# A minibinder at the surface of phosphoglycerate mutase

The target is phosphoglycerate mutase from Arthrobacter: MTRHVHADPGARRVIFWRHGRTEWNHAGRFQGQEDIDLDATGREQALRASEVLETRHPAAIISSDLRRAADTAAALAERTGLTVSYDERLRETDAGRWQGLSFAEIDEQFAEDNAAWRGGDPTVRAGGAENRIEVGRRMLAVVTEAVGRIAPAGTLVVVSHGGAIRAALAALMGLPPERWGALAGLSNCHWSEVHEVVDRGDALFSWQLTEHNVGLGSLPAEPIEG

The starting design is an 86-residue minibinder: SKNREFIIKLISDLNKQADEVEKAEDPQEAVEKVVKEWKEKAKNADIDEELKKEASKLLDKLLENFDAEKVQVSFLYAQNQFHGFL

The binder's helices 1 and 4 lie against a target helix carrying I133, E134, R137, L140, A141 and T144. Helix 4 also reaches the target's A171, P177 and W180. Every mutation is in the binder, and every residue numbered above 86 belongs to the target.

The structures here are predictions, and each change in binding is computed from them rather than measured. Each mutant is built on the running best and compared with it, beginning with the starting design.

## Helix 4 and the edges of the site

Q: What does F75N do in helix 4?

A: Predicted binding is reduced. F75 only grazes the target's R137, yet the mutant cannot be placed reliably on the target. So faint a contact hardly explains the loss; the ring may support the binder's own fold.

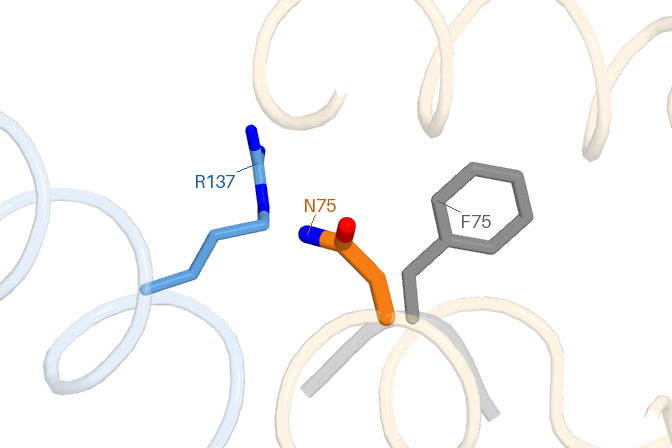
F75N beside target R137, with the old side chain gray, the new one orange and target residues blue. Throughout, dashed lines are the polar contacts of just the one model drawn; the text follows the consensus of the predictions, so the two can differ.

Q: How does V73D, in the same helix, fare?

A: It is expected to reduce affinity. V73 lightly brushes the target's I133 and P177, and the mutant's placement is uncertain. These nonpolar neighbours probably offer a carboxylate nothing in exchange for shedding water.

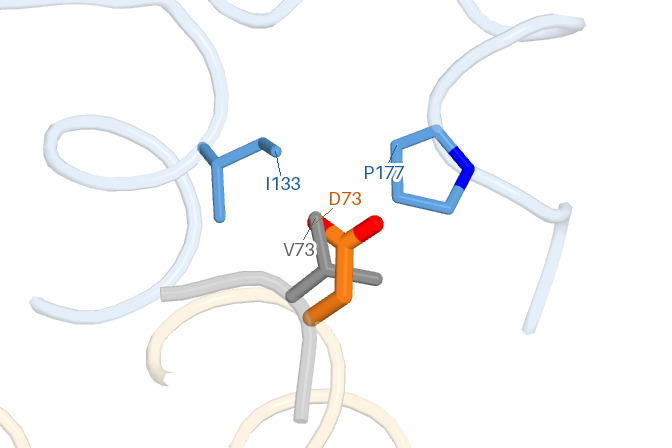
V73D with target I133 and P177.

Q: What about E22S in helix 1 together with Y77H in helix 4?

A: The pair brings a predicted loss. E22 forms a salt bridge with the target's R125, though it also lies near the like-charged E134, while Y77 rests against P177. Serine gives up the charge and histidine offers a smaller ring, but with no dependable model of the complex, neither can be singled out.

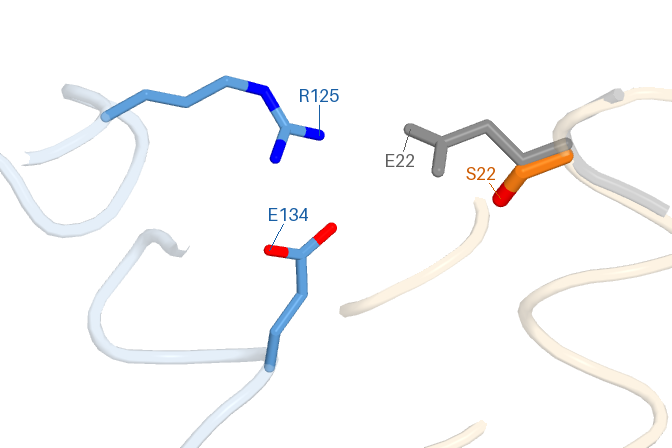
E22S with target R125 and E134.

Q: What happens when Y77L accompanies Q79D in helix 4?

A: Predicted binding falls. Y77 loses the ring that meets the target's P177, and aspartate may be too short to keep Q79's hydrogen bond to the R137 backbone. Either could matter, since the new contacts are unresolved.

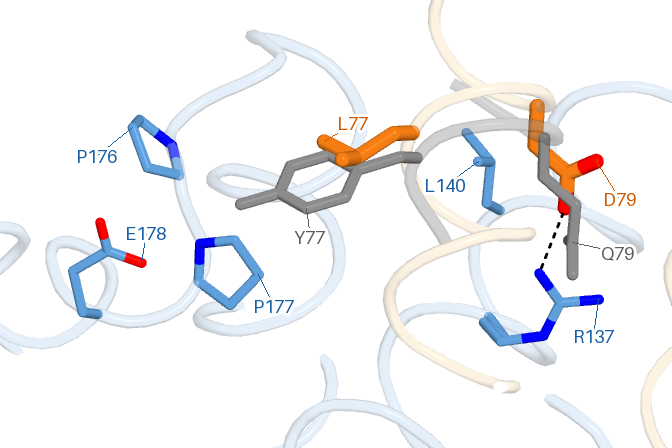
Q79D and Y77L with target R137, L140 and P177.

Q: And E22P with L86E, at the binder's C-terminus?

A: This mutant is expected to reduce affinity, and its position is unclear. Proline removes E22's charge partner for the target's R125 and can disrupt a helix. Glutamate puts a charge where L86 leans on T144. Both are plausible costs.

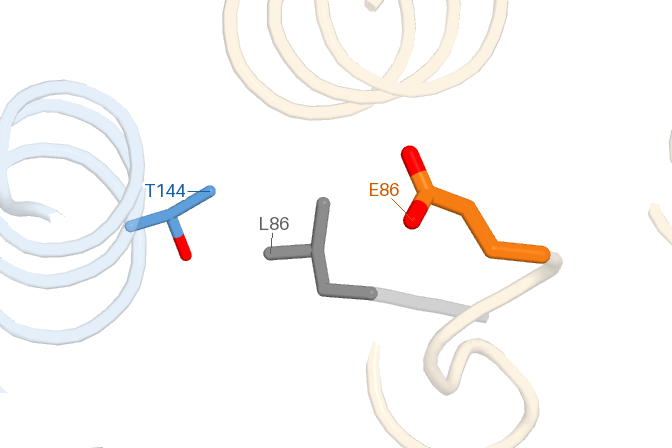
L86E near target T144, with the mutant laid onto the earlier design's pose.

Q: What does helix 4 make of Q72R?

A: The result is a predicted loss. Q72 lies against the target's I133 and E134 and hydrogen-bonds to R137. No trustworthy arrangement emerges for arginine, but its positive charge would plausibly be repelled by R137.

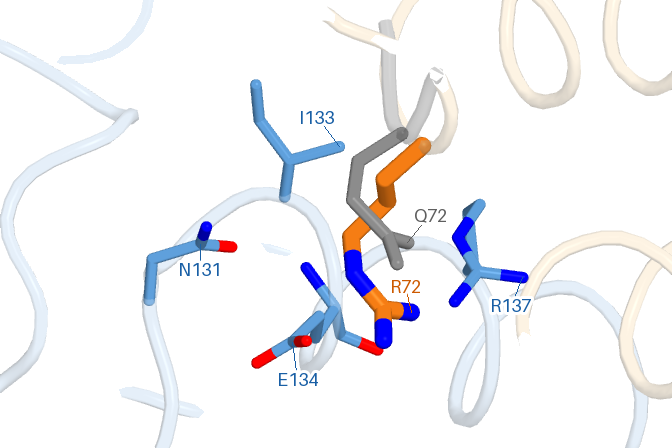
Q72R near target I133, E134 and R137, with the mutant laid onto the earlier design's pose.

Q: How does N80D, farther along helix 4, compare?

A: Predicted binding is reduced. N80 hydrogen-bonds to the backbone of the target's A171. If the partner is the carbonyl oxygen, aspartate has no donor to offer, although the mutant's placement is too uncertain to confirm this.

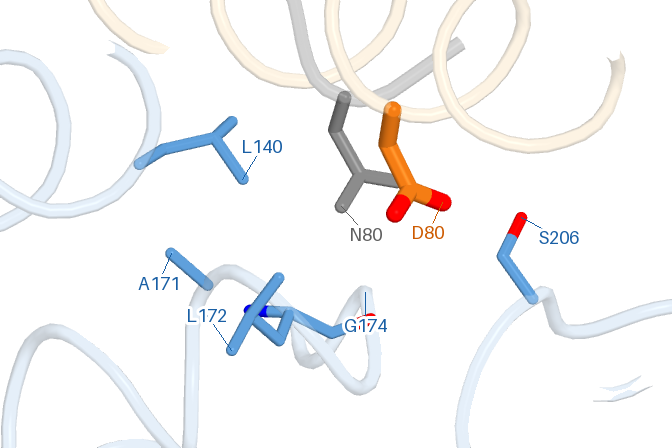
N80D with target L140, A171 and G174.

Q: What follows from F75Q combined with Q79E?

A: A predicted loss follows, without a clear binding mode. F75 again gives way to a polar residue, and glutamate lacks the amide with which Q79 hydrogen-bonds to the target's R137 backbone. An acid near an arginine is no guarantee of a gain, though the two mutations cannot be separated.

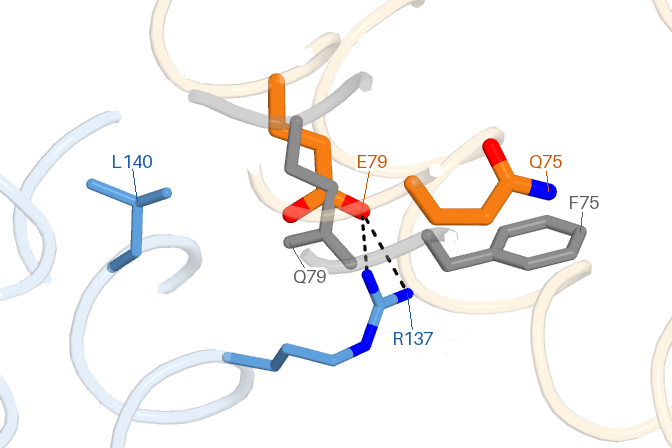
Q79E and F75Q with target R137 and L140.

Q: What if the replacements are hydrophobic, as in F75I with L76F?

A: They are expected to reduce affinity. L76 nestles among the target's I133, R137 and W180, where a rigid ring may not fit. The complex is poorly defined, and losing F75 could also contribute. None of the mutations so far is kept.

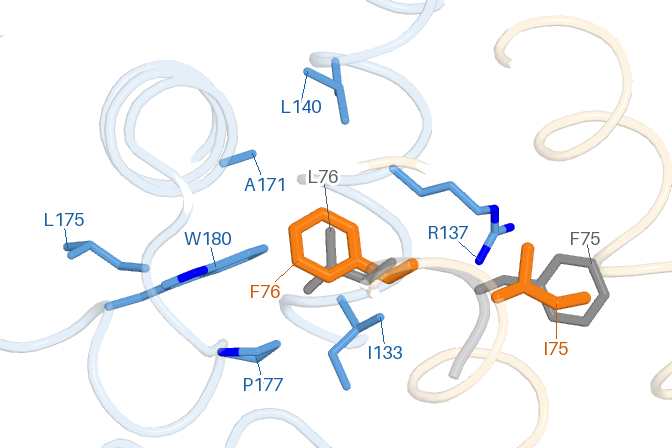
L76F and F75I with target I133, R137 and W180.

## Where helices 1 and 4 meet the target helix

Q: What comes of N15D in helix 1 with Q72S in helix 4?

A: Predicted binding is improved. N15 hydrogen-bonds to the target's R137, whereas D15 forms a salt bridge with it and hydrogen-bonds to the R138 backbone. S72 retains the I133 contact and the R137 hydrogen bond but leaves E134. The binder's A18 now meets R137, while Q79 loses its backbone bond and I8 leaves G148.

Charge pairing is a likely benefit, but neither mutation is tested alone. Both enter the running best.

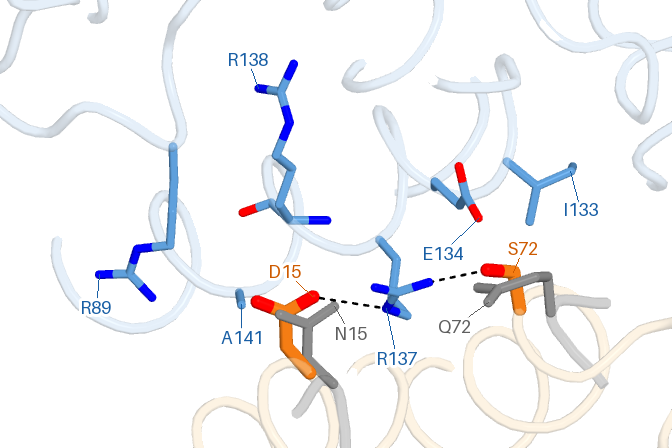
N15D and Q72S with target I133, E134, R137 and R138.

Q: How do L10V in helix 1 and V73M in helix 4 perform?

A: Together they are expected to enhance affinity. Position 10 has no consistent target contact before or after. V73 now touches only the target's I133, while the longer methionine also reaches P177. That nonpolar contact may help, but the credit cannot be divided. Both are carried forward.

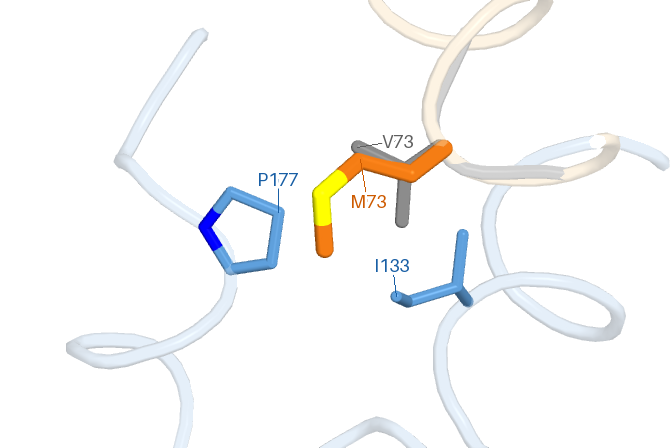
V73M with target I133 and P177.

Q: What does lengthening the amide with N80Q do?

A: It gives a predicted gain and is kept. In the running best, N80 only skims the target's L140, A171 and G174. Q80 hydrogen-bonds to the A171 backbone and touches G174, and D15 adds a bond from its backbone to R137. The extra reach may help in this particular background.

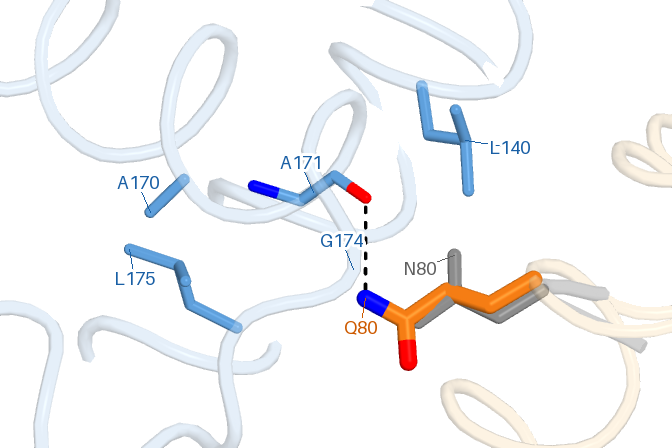
N80Q with target L140, A171 and G174.

Q: What is the effect of trimming a carbon from helix 1 with I11V?

A: Predicted binding is greatly improved. I11 contacts the target's T144, while the smaller valine meets both A141 and T144. I8 gains contact with G148 and R149, and Q79 recovers its bond to the R137 backbone, though Q80 leaves G174. Less bulk apparently lets helix 1 settle closer. This mutant becomes the running best.

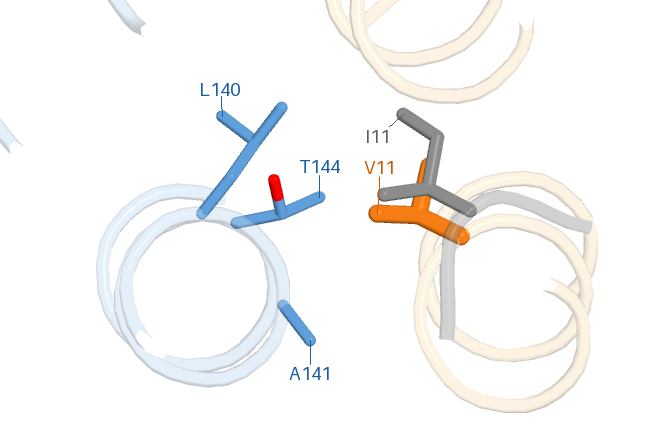
I11V with target L140, A141 and T144.

## Helix 4 beside P177, A171 and R137

Q: What happens on restoring valine with M73V?

A: Predicted binding is essentially unchanged. Valine keeps the target's I133 and loses P177, so methionine's extra contact seems dispensable here. That cautions against crediting V73M for the earlier gain. M73 stays.

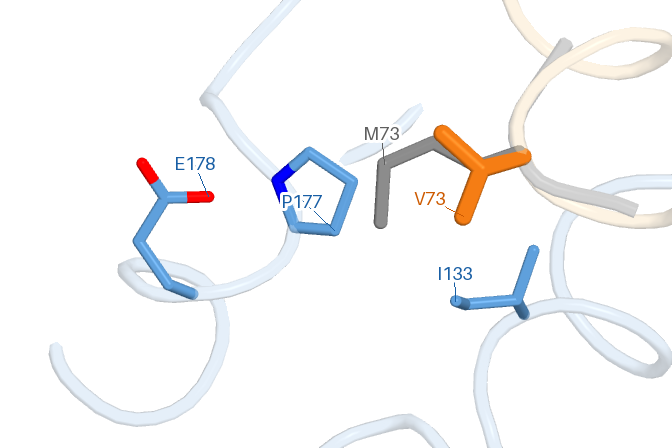
M73V with target I133 and P177.

Q: How does the long, charged side chain of Q80R fare?

A: Expected affinity is about the same. Arginine preserves Q80's contact with the target's L140 and its A171 backbone bond, touches L172 and G174, and hydrogen-bonds to S206 and the L172 backbone. H83 gains packing against W207, while Y77 leaves P177. The cost of partly burying a charge may offset the additions. Q80 is retained.

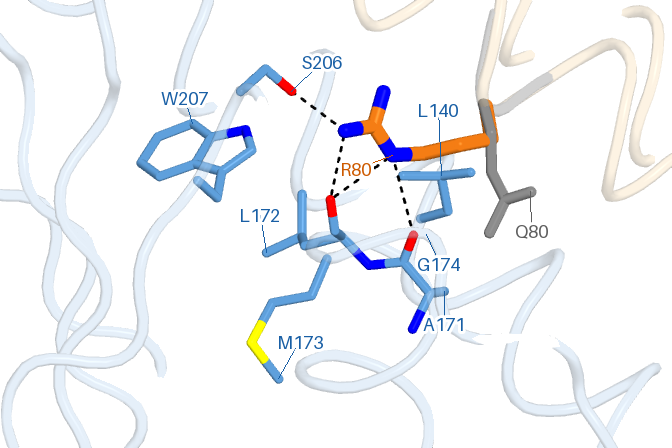
Q80R with target L140, A171, L172, G174 and S206.

Q: And going back to asparagine with Q80N?

A: Predicted binding is unchanged, or nearly so, and Q80 stays. Asparagine loses the target's L140 but now makes the A171 backbone bond. With V11 present, either amide appears to reach, suggesting that this bond matters more than length.

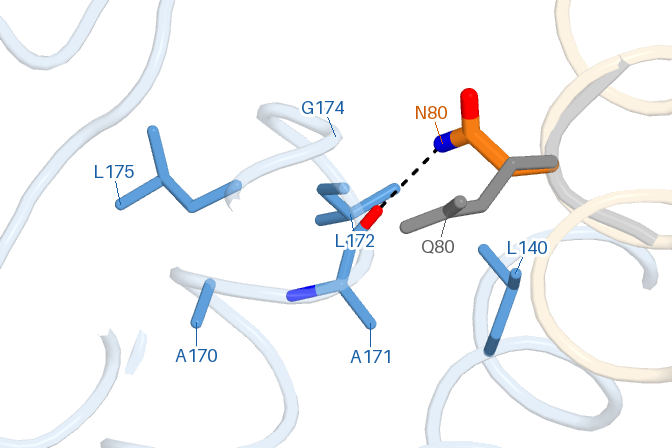
Q80N with target L140 and A171.

Q: What does S72K do in helix 4?

A: It causes a large predicted loss and is discarded. Serine touches the target's I133 and hydrogen-bonds to R137. Lysine trades these for a salt bridge with E134 and lies against R137, close to R125. The E22–R125 salt bridge, the I8–R149 contact and Q79's backbone bond all disappear. Repulsion from the arginines probably outweighs the new bridge, consistent with Q72R.

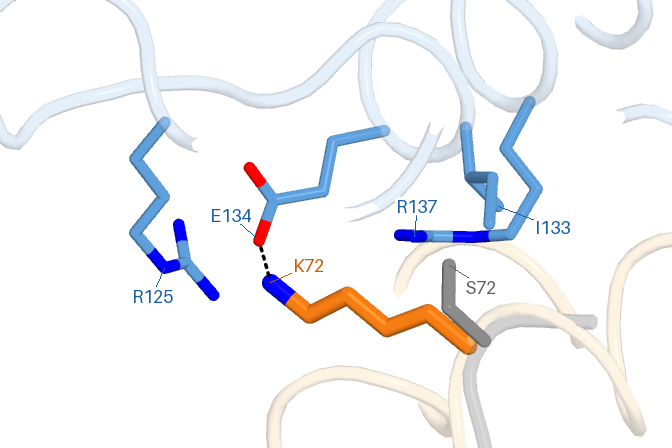
S72K with target R125, I133, E134 and R137.

## What the interface asks of a binder

The best design overall carries L10V, I11V, N15D, Q72S, V73M and N80Q. Its interface is confidently modelled, and its predicted binding is far better than at the start.

Its sequence is: SKNREFIIKVVSDLDKQADEVEKAEDPQEAVEKVVKEWKEKAKNADIDEELKKEASKLLDKLLENFDAEKVSMSFLYAQQQFHGFL

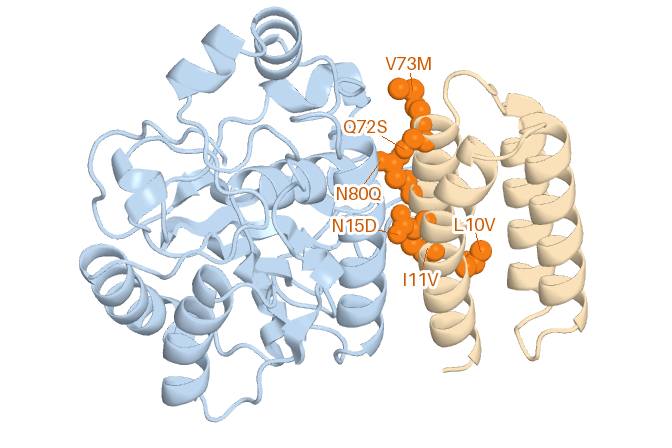
The final complex, with the target pale blue, the binder pale orange and side chains that differ from the start as orange spheres.

The predictions favor a binder organized around the target's R137, with acidic D15 and D19 pairing with it, a neutral hydrogen-bonding residue at 72, and Q79 bonding to its backbone. E22 supplies an acid for the target's R125.

They also favor closely fitted nonpolar side chains: valine at 11 against the target's A141 and T144, the clearest single gain; leucine at 76 among I133, R137 and W180; and valine or methionine at 73. Position 80 suits a hydrogen-bond donor for the A171 backbone, with glutamine, asparagine and arginine comparable in the final background. H83, never mutated, hydrogen-bonds to the target's T144 and W207.

The predictions argue against a positive charge at 72, aspartate at 73 or 80, and asparagine in place of F75. Replacing E22, L76, Y77, Q79 or L86 also looks risky, though those losses come only from paired mutations.